# Side-chain replacements in a minibinder against a GNAT acetyltransferase

The target was a bacterial protein containing a GNAT acetyltransferase domain. Its site combined an acidic helix with neighbouring strands and loops bearing charged and nonpolar groups.

Target sequence: MMIYRELYLDEINPELFSNFQRRQNVTKCFRKVDGEWLIKDIAFVDDWAEQEYEELNEYLKNTITTNGLVVGAFVDGKLKGFASIEATLFGKHNQYMDLSNIHVSQDLRGKGIGKELFQRAKAYAKKHGAQKLYISAHSAIESQAFYRAMGCVEAEEYSKEHVEKEPCDCQLECRL

Starting binder, 78 residues in three helices: MLDLTEDEMKEIARRHLPEIREAVERQGGNGKIALNRAARELVKEIFGLEDEELDKDTMSQGREIVKHAKRLIYEAQQ

Structure prediction before any mutation:
């Protein structure tokens, strides 16, 4: 049984991710070279260990305590997807809210969970006064294909904070 | 034990930029987790440290080296 719902602070604990598989096989990534986005052969396997989940827990707690949203996708009571949206409006015209995390457990990918989470993130951002979502997105071609399918384009206004902290990411936006 | 000056950290970032860039790329989309993971990988690989040797000051210096490398990557894209 699939349930999508908001997570609360007391649910952000080590057990929350006990059935979650954050593993990504990447073969190619976008790189910005002389102002142009080029596809490069950059192969790796990204797999989170216990330490990354501990850091994620602290991140998600901070999202909630700063009045953001964490939405989860539960399959048979087990977390299999989540997204986090930060509450702070930013940009020259306060047009943006940040989609700070969106992940689907490897064993449940390809089932529309990412799309549903993204749609809920958009609805939340719109309800709370944003005109666009902002995404500092992983440069892997699979990630970029997902965001393009969701209607994302290159951000018109780059966030200085994100470009400095995540210079390898693609800076995207999505109209709400 | 790491006890690096700011100039030494900047030089290490320049010298090892390709390796640090790959670590940053692997964990994109969540800058804080990526920073900490890249810092751990950096100090272990470049300085030969084990997990037991990663004290607060060592990790802080690793994070600063990664931040310098990120600035170099950002500047190269302008």
């Amino acid at each position: 049984m699939m349930i999508y719902r908001e997570l609360y602070l007391d649910e952000i604990n080590p057990e929350l991710f006990s059935n979650f598989q954050r593993r990504q096989n990447v073969t190619k990534c976008f790189r910005k070279v002389d102002g142009e986005w080029l596809i490069k052969d950059i192969a790796f396997v990204d797999d989170w260990a216990e330490q990354e989940y501990e850091e994620l827990n602290e991140y998600l707690k901070n999202t909630i305590t700063t009045n953001g949203l964490v939405v989860g996708a539960f399959v048979d009571g087990k977390l299999k997807g989540f997204a986090s949206i930060e509450a702070t409006l930013f940009g020259k015209h306060n047009q943006y809210m940040d989609l700070s995390n969106i992940h689907v457990s490897q064993d449940l990918r390809g089932k529309g969970i990412g799309k549903e989470l993204f749609q809920r993130a958009k609805a939340y951002a719109k309800k709370h006064g944003a005109q666009k979502l902002y995404i500092s997105a992983h440069s892997a071609i699979e990630s970029q294909a997902f965001y393009r399918a969701m209607g994302c384009v290159e951000a018109e206004e780059y966030s200085k904070e994100h470009v400095e902290k995540e210079p390898c990411d693609c800076q995207l936006e999505c109209r709400l | 034990m790491l006890d690096l000056t700011e100039d030494e950290m900047k030089e290490i970032a320049r010298r090892h930029l390709p390796e640090i860039r790959e670590a940053v790329e692997r964990q994109g989309g969540n800058g804080k987790i990526a920073l900490n993971r890249a810092a751990r990988e950096l100090v272990k690989e470049i300085f030969g440290l084990e997990d037991e040797e990663l004290d607060k000051d060592t990790m802080s210096q690793g994070r600063e080296i990664v931040k310098h490398a990120k600035r170099l990557i950002y500047e190269a894209q302008q």

In the starting model, binder helix 2 lay against the acidic helix, with R37 and R40 forming salt bridges to target D46, E52 and E55. Binder helices 1 and 3 met the target loop around P167 and C168.

All structures and outcomes were computed rather than measured, with binding judged by scoring the interfaces of predicted complexes. Each step made replacements in the parent sequence, the best binder so far, and was compared with it.

## Step 1: E25Y/Q27V

E25Y/Q27V greatly reduced predicted binding. Binder E25, in helix 1, had formed a salt bridge with target R31, while loop residue Q27 only grazed target D46. The variant could not be placed reliably. Tyrosine lacks the charge for that bridge, but neither replacement was tested alone.

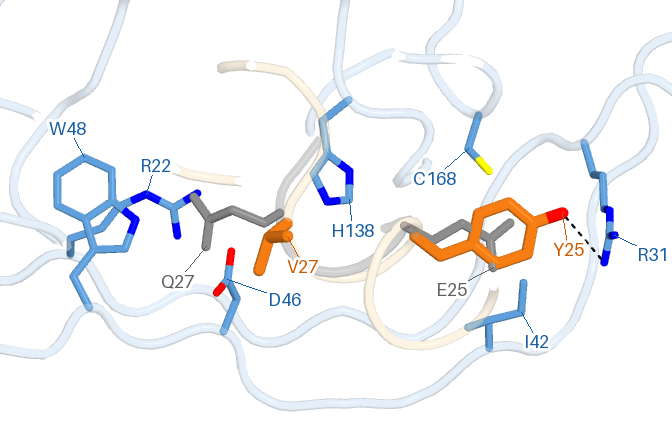
E25Y/Q27V near target R31, D46, H138 and C168, with old side chains gray, new ones orange and target residues blue. Dashes in these pictures mark polar contacts in a single prediction; the description keeps to bonds found in a majority of the models.

## Step 2: K32E/K70M

The K32E/K70M variant scored far below the parent sequence. Binder K32, in helix 2, had no lasting partner, whereas K70, in helix 3, hydrogen-bonded to the backbone of target K165. A methionine side chain cannot donate that bond, although no dependable complex emerged to support this explanation.

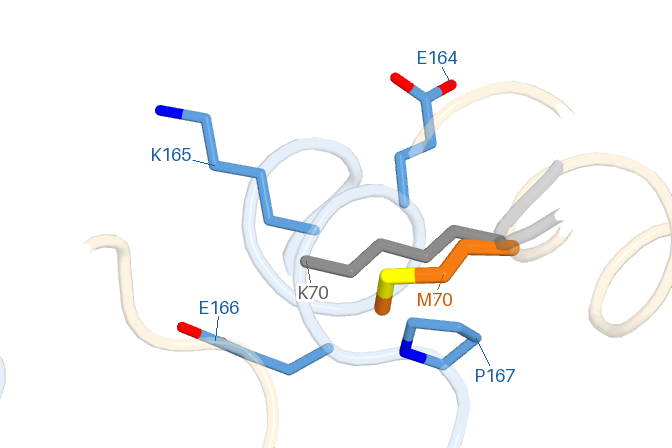
K70M overlaid on the parent pose, beside target E164 to P167.

## Step 3: E25D/N36R

E25D/N36R gave a much poorer predicted binder, with no trustworthy docking position. Aspartate kept the charge of binder E25 but shortened its reach toward target R31. In helix 2, N36 had rested against target E55, and arginine, despite its complementary charge, may have been too bulky there.

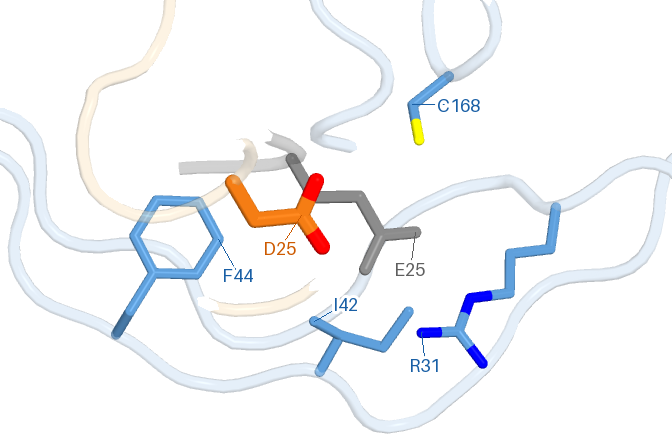
E25D overlaid on the parent pose, near target R31, F44 and C168.

## Step 4: R21I/N36D

With R21I/N36D, predicted binding fell sharply. Isoleucine removed the like-charge pairing of binder R21, in helix 1, with target R31, but aspartate potentially created another beside target E55. The modelled complex was too uncertain to show either effect.

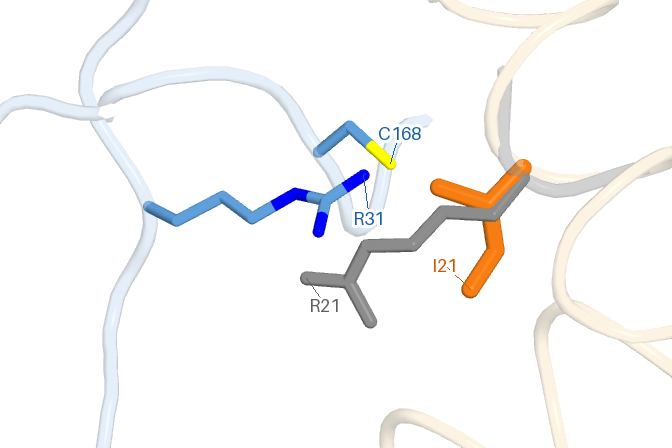
R21I overlaid on the parent pose, near target R31 and C168.

## Step 5: K32E/N36T

K32E/N36T greatly improved predicted binding, and the variant became the parent sequence. Where lysine had been idle, binder E32 formed a salt bridge with target K165 and lay against Y59, despite the nearby negative charge of target E55. Binder T36 hydrogen-bonded to target E55 and extended its contacts to Q51 and E52. Threonine offers both a hydroxyl and a compact packing surface, which plausibly suited the acidic helix.

The binder also shifted: its N30 gained hydrogen bonds to target Y59 and the S100 backbone, and its R21 left target R31. The benefit could not be assigned to either replacement alone.

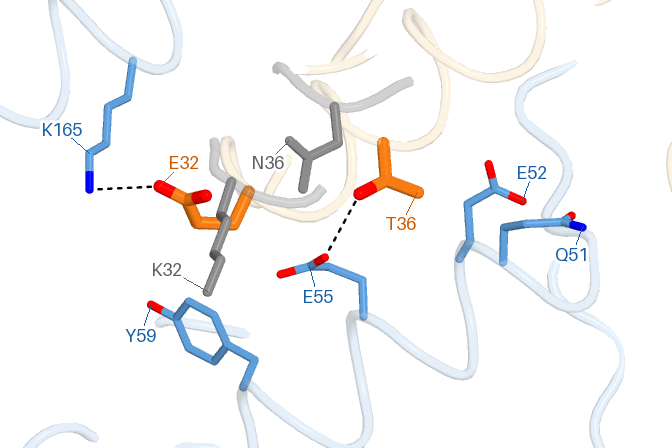
K32E/N36T with target Q51, E52, E55, Y59 and K165.

## Step 6: A23S/K70M

A23S/K70M was far inferior by the score. Binder position 23, in helix 1, stayed off the interface. K70 had only brushed the target in this parent, and methionine settled against target K165 and P167. Elsewhere, however, binder N30 lost its hydrogen bond to target Y59, and binder T36 and L54 lost contact with target E52 and Q51, respectively. Local packing may have come at the expense of the wider fit.

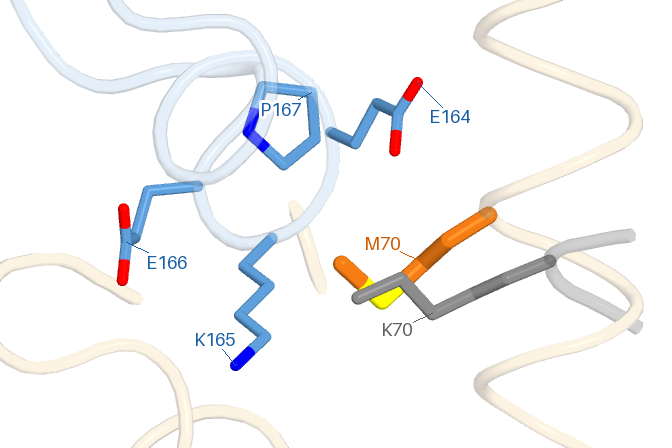
K70M beside target E164 to P167.

## Step 7: N30Y/K70G

The pair N30Y/K70G was expected to hurt binding severely, and it yielded no reliable arrangement. Binder loop residue N30 had fitted against target Y59, S100 and N101, where an aromatic ring may have lacked room. Glycine at position 70 could also have destabilized helix 3.

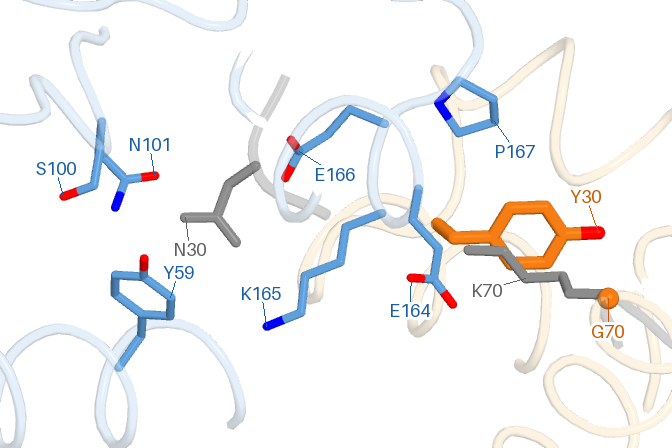
N30Y/K70G overlaid on the parent pose, near target Y59, S100, N101 and K165.

## Step 8: R26I/L54N

R26I/L54N, both in binder loops, scored far below the parent sequence. Isoleucine preserved the contact with target F44 but lost arginine's hydrogen bond to the target A43 backbone. The more polar N54 gave up leucine's contact with target Q51. Binder N30 also withdrew from target Y59 and N101, and new helix 3 contacts apparently did not compensate.

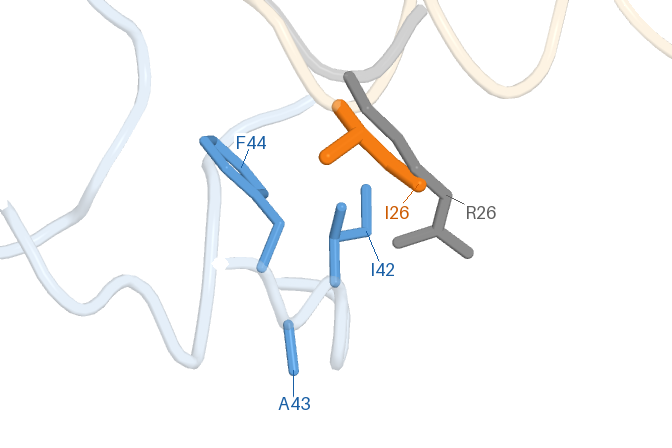
R26I with target I42, A43 and F44.

## Step 9: T36H/L54S

Predicted binding was greatly reduced by T36H/L54S. Binder T36 and L54 had both touched target Q51, and T36 had hydrogen-bonded to target E55. Histidine may have crowded this surface while serine fell short of it, but the variant's position remained unresolved.

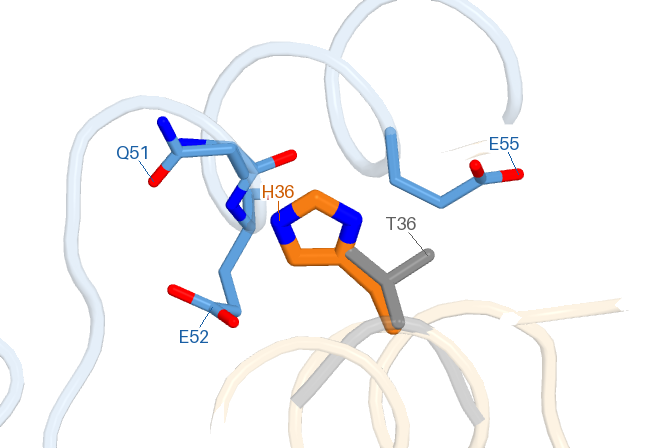
T36H overlaid on the parent pose, beside target Q51, E52 and E55.

## Step 10: R37L/R40W

R37L/R40W produced a far poorer predicted binder. In helix 2, R37 had paired with target D46 and hydrogen-bonded to the target backbone at V45 and D47, while R40 had paired with target E52. No credible complex was found, probably because nonpolar side chains could not satisfy this acidic patch.

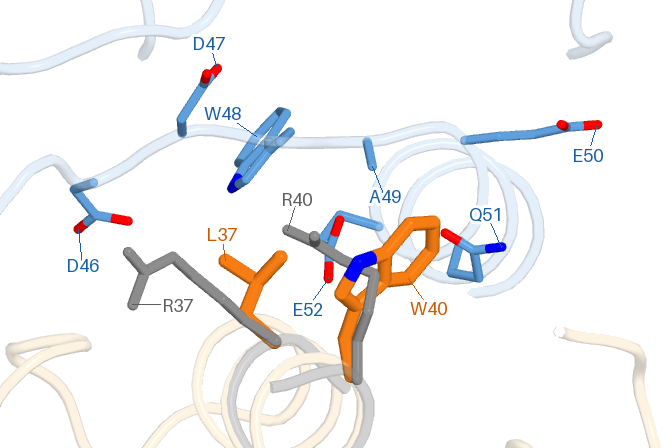
R37L/R40W overlaid on the parent pose, near target D46 to E52.

## Step 11: E50T/Y74L

E50T/Y74L scored above the parent sequence and was carried forward. In binder helix 3, leucine reached target E164, where tyrosine had made no persistent contact. Binder loop position 50 stayed clear of the target, although removing its negative charge might have eased repulsion from the acidic site. The gain came despite the loss of the hydrogen bond between binder N30 and target Y59.

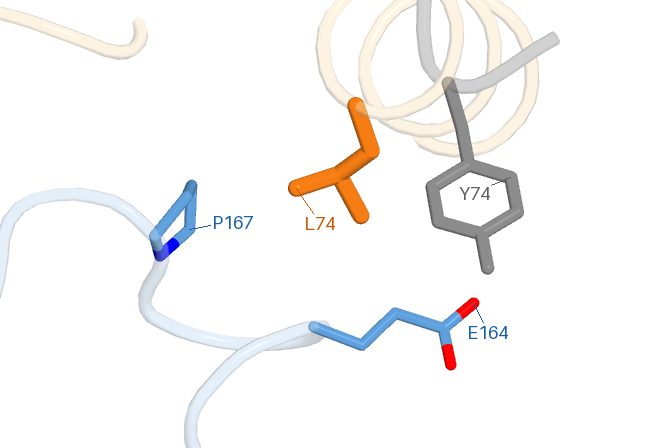
Y74L with target E164 and P167.

## Step 12: E25L/L74Y

E25L/L74Y reduced predicted binding. Binder L25 still touched target C168, but its backbone hydrogen bond moved from target R31 to H138. The restored Y74 met target V163 as well as E164. The cost may have arisen elsewhere, since binder R37 lost its salt bridge to target D46 and binder G29 its backbone hydrogen bond to target D169.

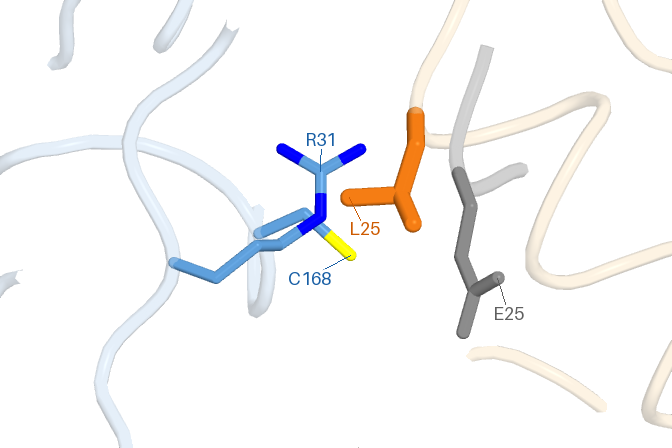
E25L with target R31 and C168.

## Step 13: G31P/K70A

The G31P/K70A variant was markedly inferior by the score. Binder G31, at the start of helix 2, had made a backbone hydrogen bond to target E166. Proline, which has no amide hydrogen, touched target K165 and E166 without that bond. Alanine lost the hydrogen bond from binder K70 to the target K165 backbone, along with the contact with target P167. Binder T36 and R63 also lost their polar links to target E55.

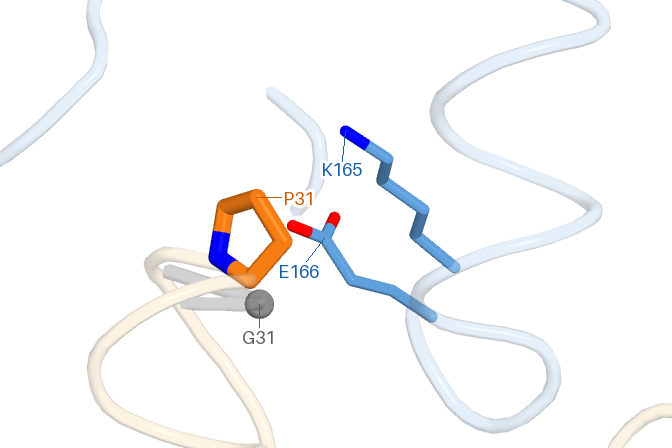
G31P beside target K165 and E166.

## Step 14: E25L/R26Y

E25L/R26Y made a poorer predicted binder. Binder L25 kept the backbone hydrogen bond to target R31 but left C168, while binder Y26 spread across target I42 as well as F44. These contacts did not clearly explain the decline. Since step 12 shared E25L, the loss of negative charge near target R31 was a possible cause.

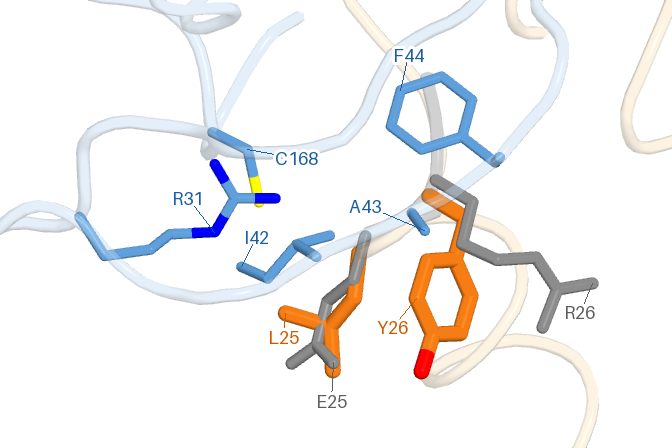
E25L/R26Y with target R31, I42, F44 and C168.

## Step 15: G31P/T36N

G31P/T36N scored far below the parent sequence. Proline again removed the backbone hydrogen bond to target E166, and asparagine only skimmed target E55, where threonine had engaged Q51, E52 and E55. The binder shifted, and its G29 and N30 lost hydrogen bonds to target D169 and S100. New salt bridges to target R31 and E52 were apparently insufficient compensation.

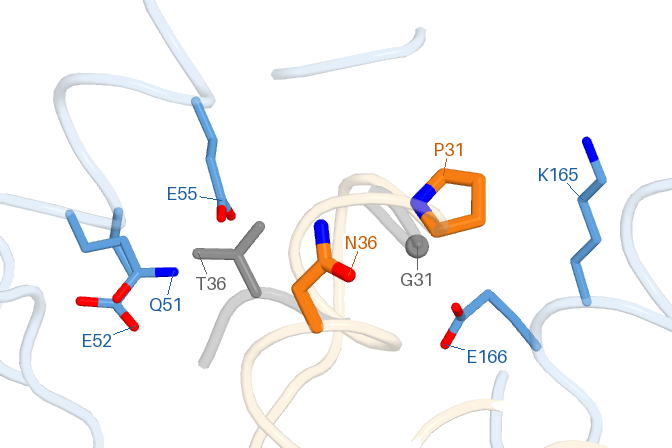
G31P/T36N with target Q51, E52, E55, K165 and E166.

## Step 16: R71Q/L74Y

R71Q/L74Y left predicted binding essentially unchanged, and the parent sequence was retained. Binder position 71, in helix 3, had no regular partner before or after, and tyrosine touched target E164 as leucine had. This cautioned against crediting leucine alone for step 11.

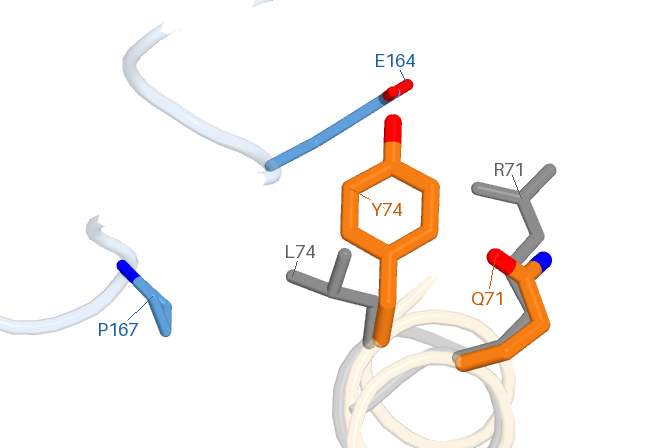
R71Q/L74Y with target E164 and P167.

## The resulting design

The best design, K32E/N36T/E50T/Y74L, scored far above the start and had a confidently predicted interface.

Final sequence: MLDLTEDEMKEIARRHLPEIREAVERQGGNGEIALTRAARELVKEIFGLTDEELDKDTMSQGREIVKHAKRLILEAQQ

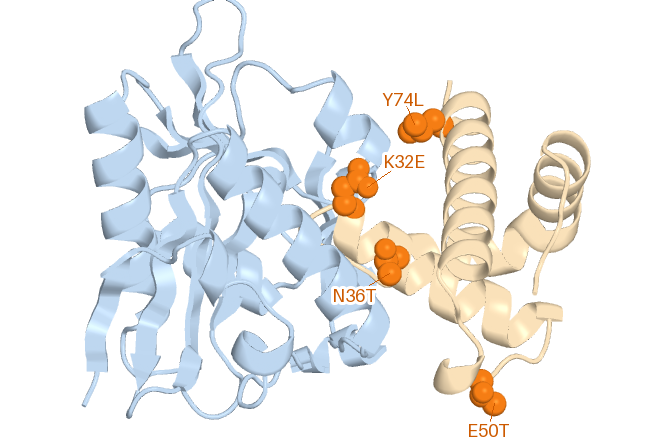
The final complex, with the target pale blue, the binder pale orange and the replaced side chains as orange spheres.

## What this target wants from a binder

The predictions favored an interface centred on binder helix 2. Arginines at 37 and 40 paired with target D46 and E52, nonpolar I33 lay against target W48 and L56, compact T36 hydrogen-bonded to target E55, and acidic E32 reached target K165. Leading into that helix, the small binder residues G29, N30 and G31 supplied hydrogen bonds to target D169, S100 and E166.

At the edges, the models favored keeping binder E25 near target R31, R26 against target F44, L54 against target Q51 and K70 by the target K165 backbone. Binder position 74 accepted leucine or tyrosine.

The predictions argued against nonpolar replacements for the helix 2 arginines, proline at 31, an aromatic ring at 30, and departures from E25, T36 or K70. Because replacements always came in pairs, these preferences for individual positions remained inferences.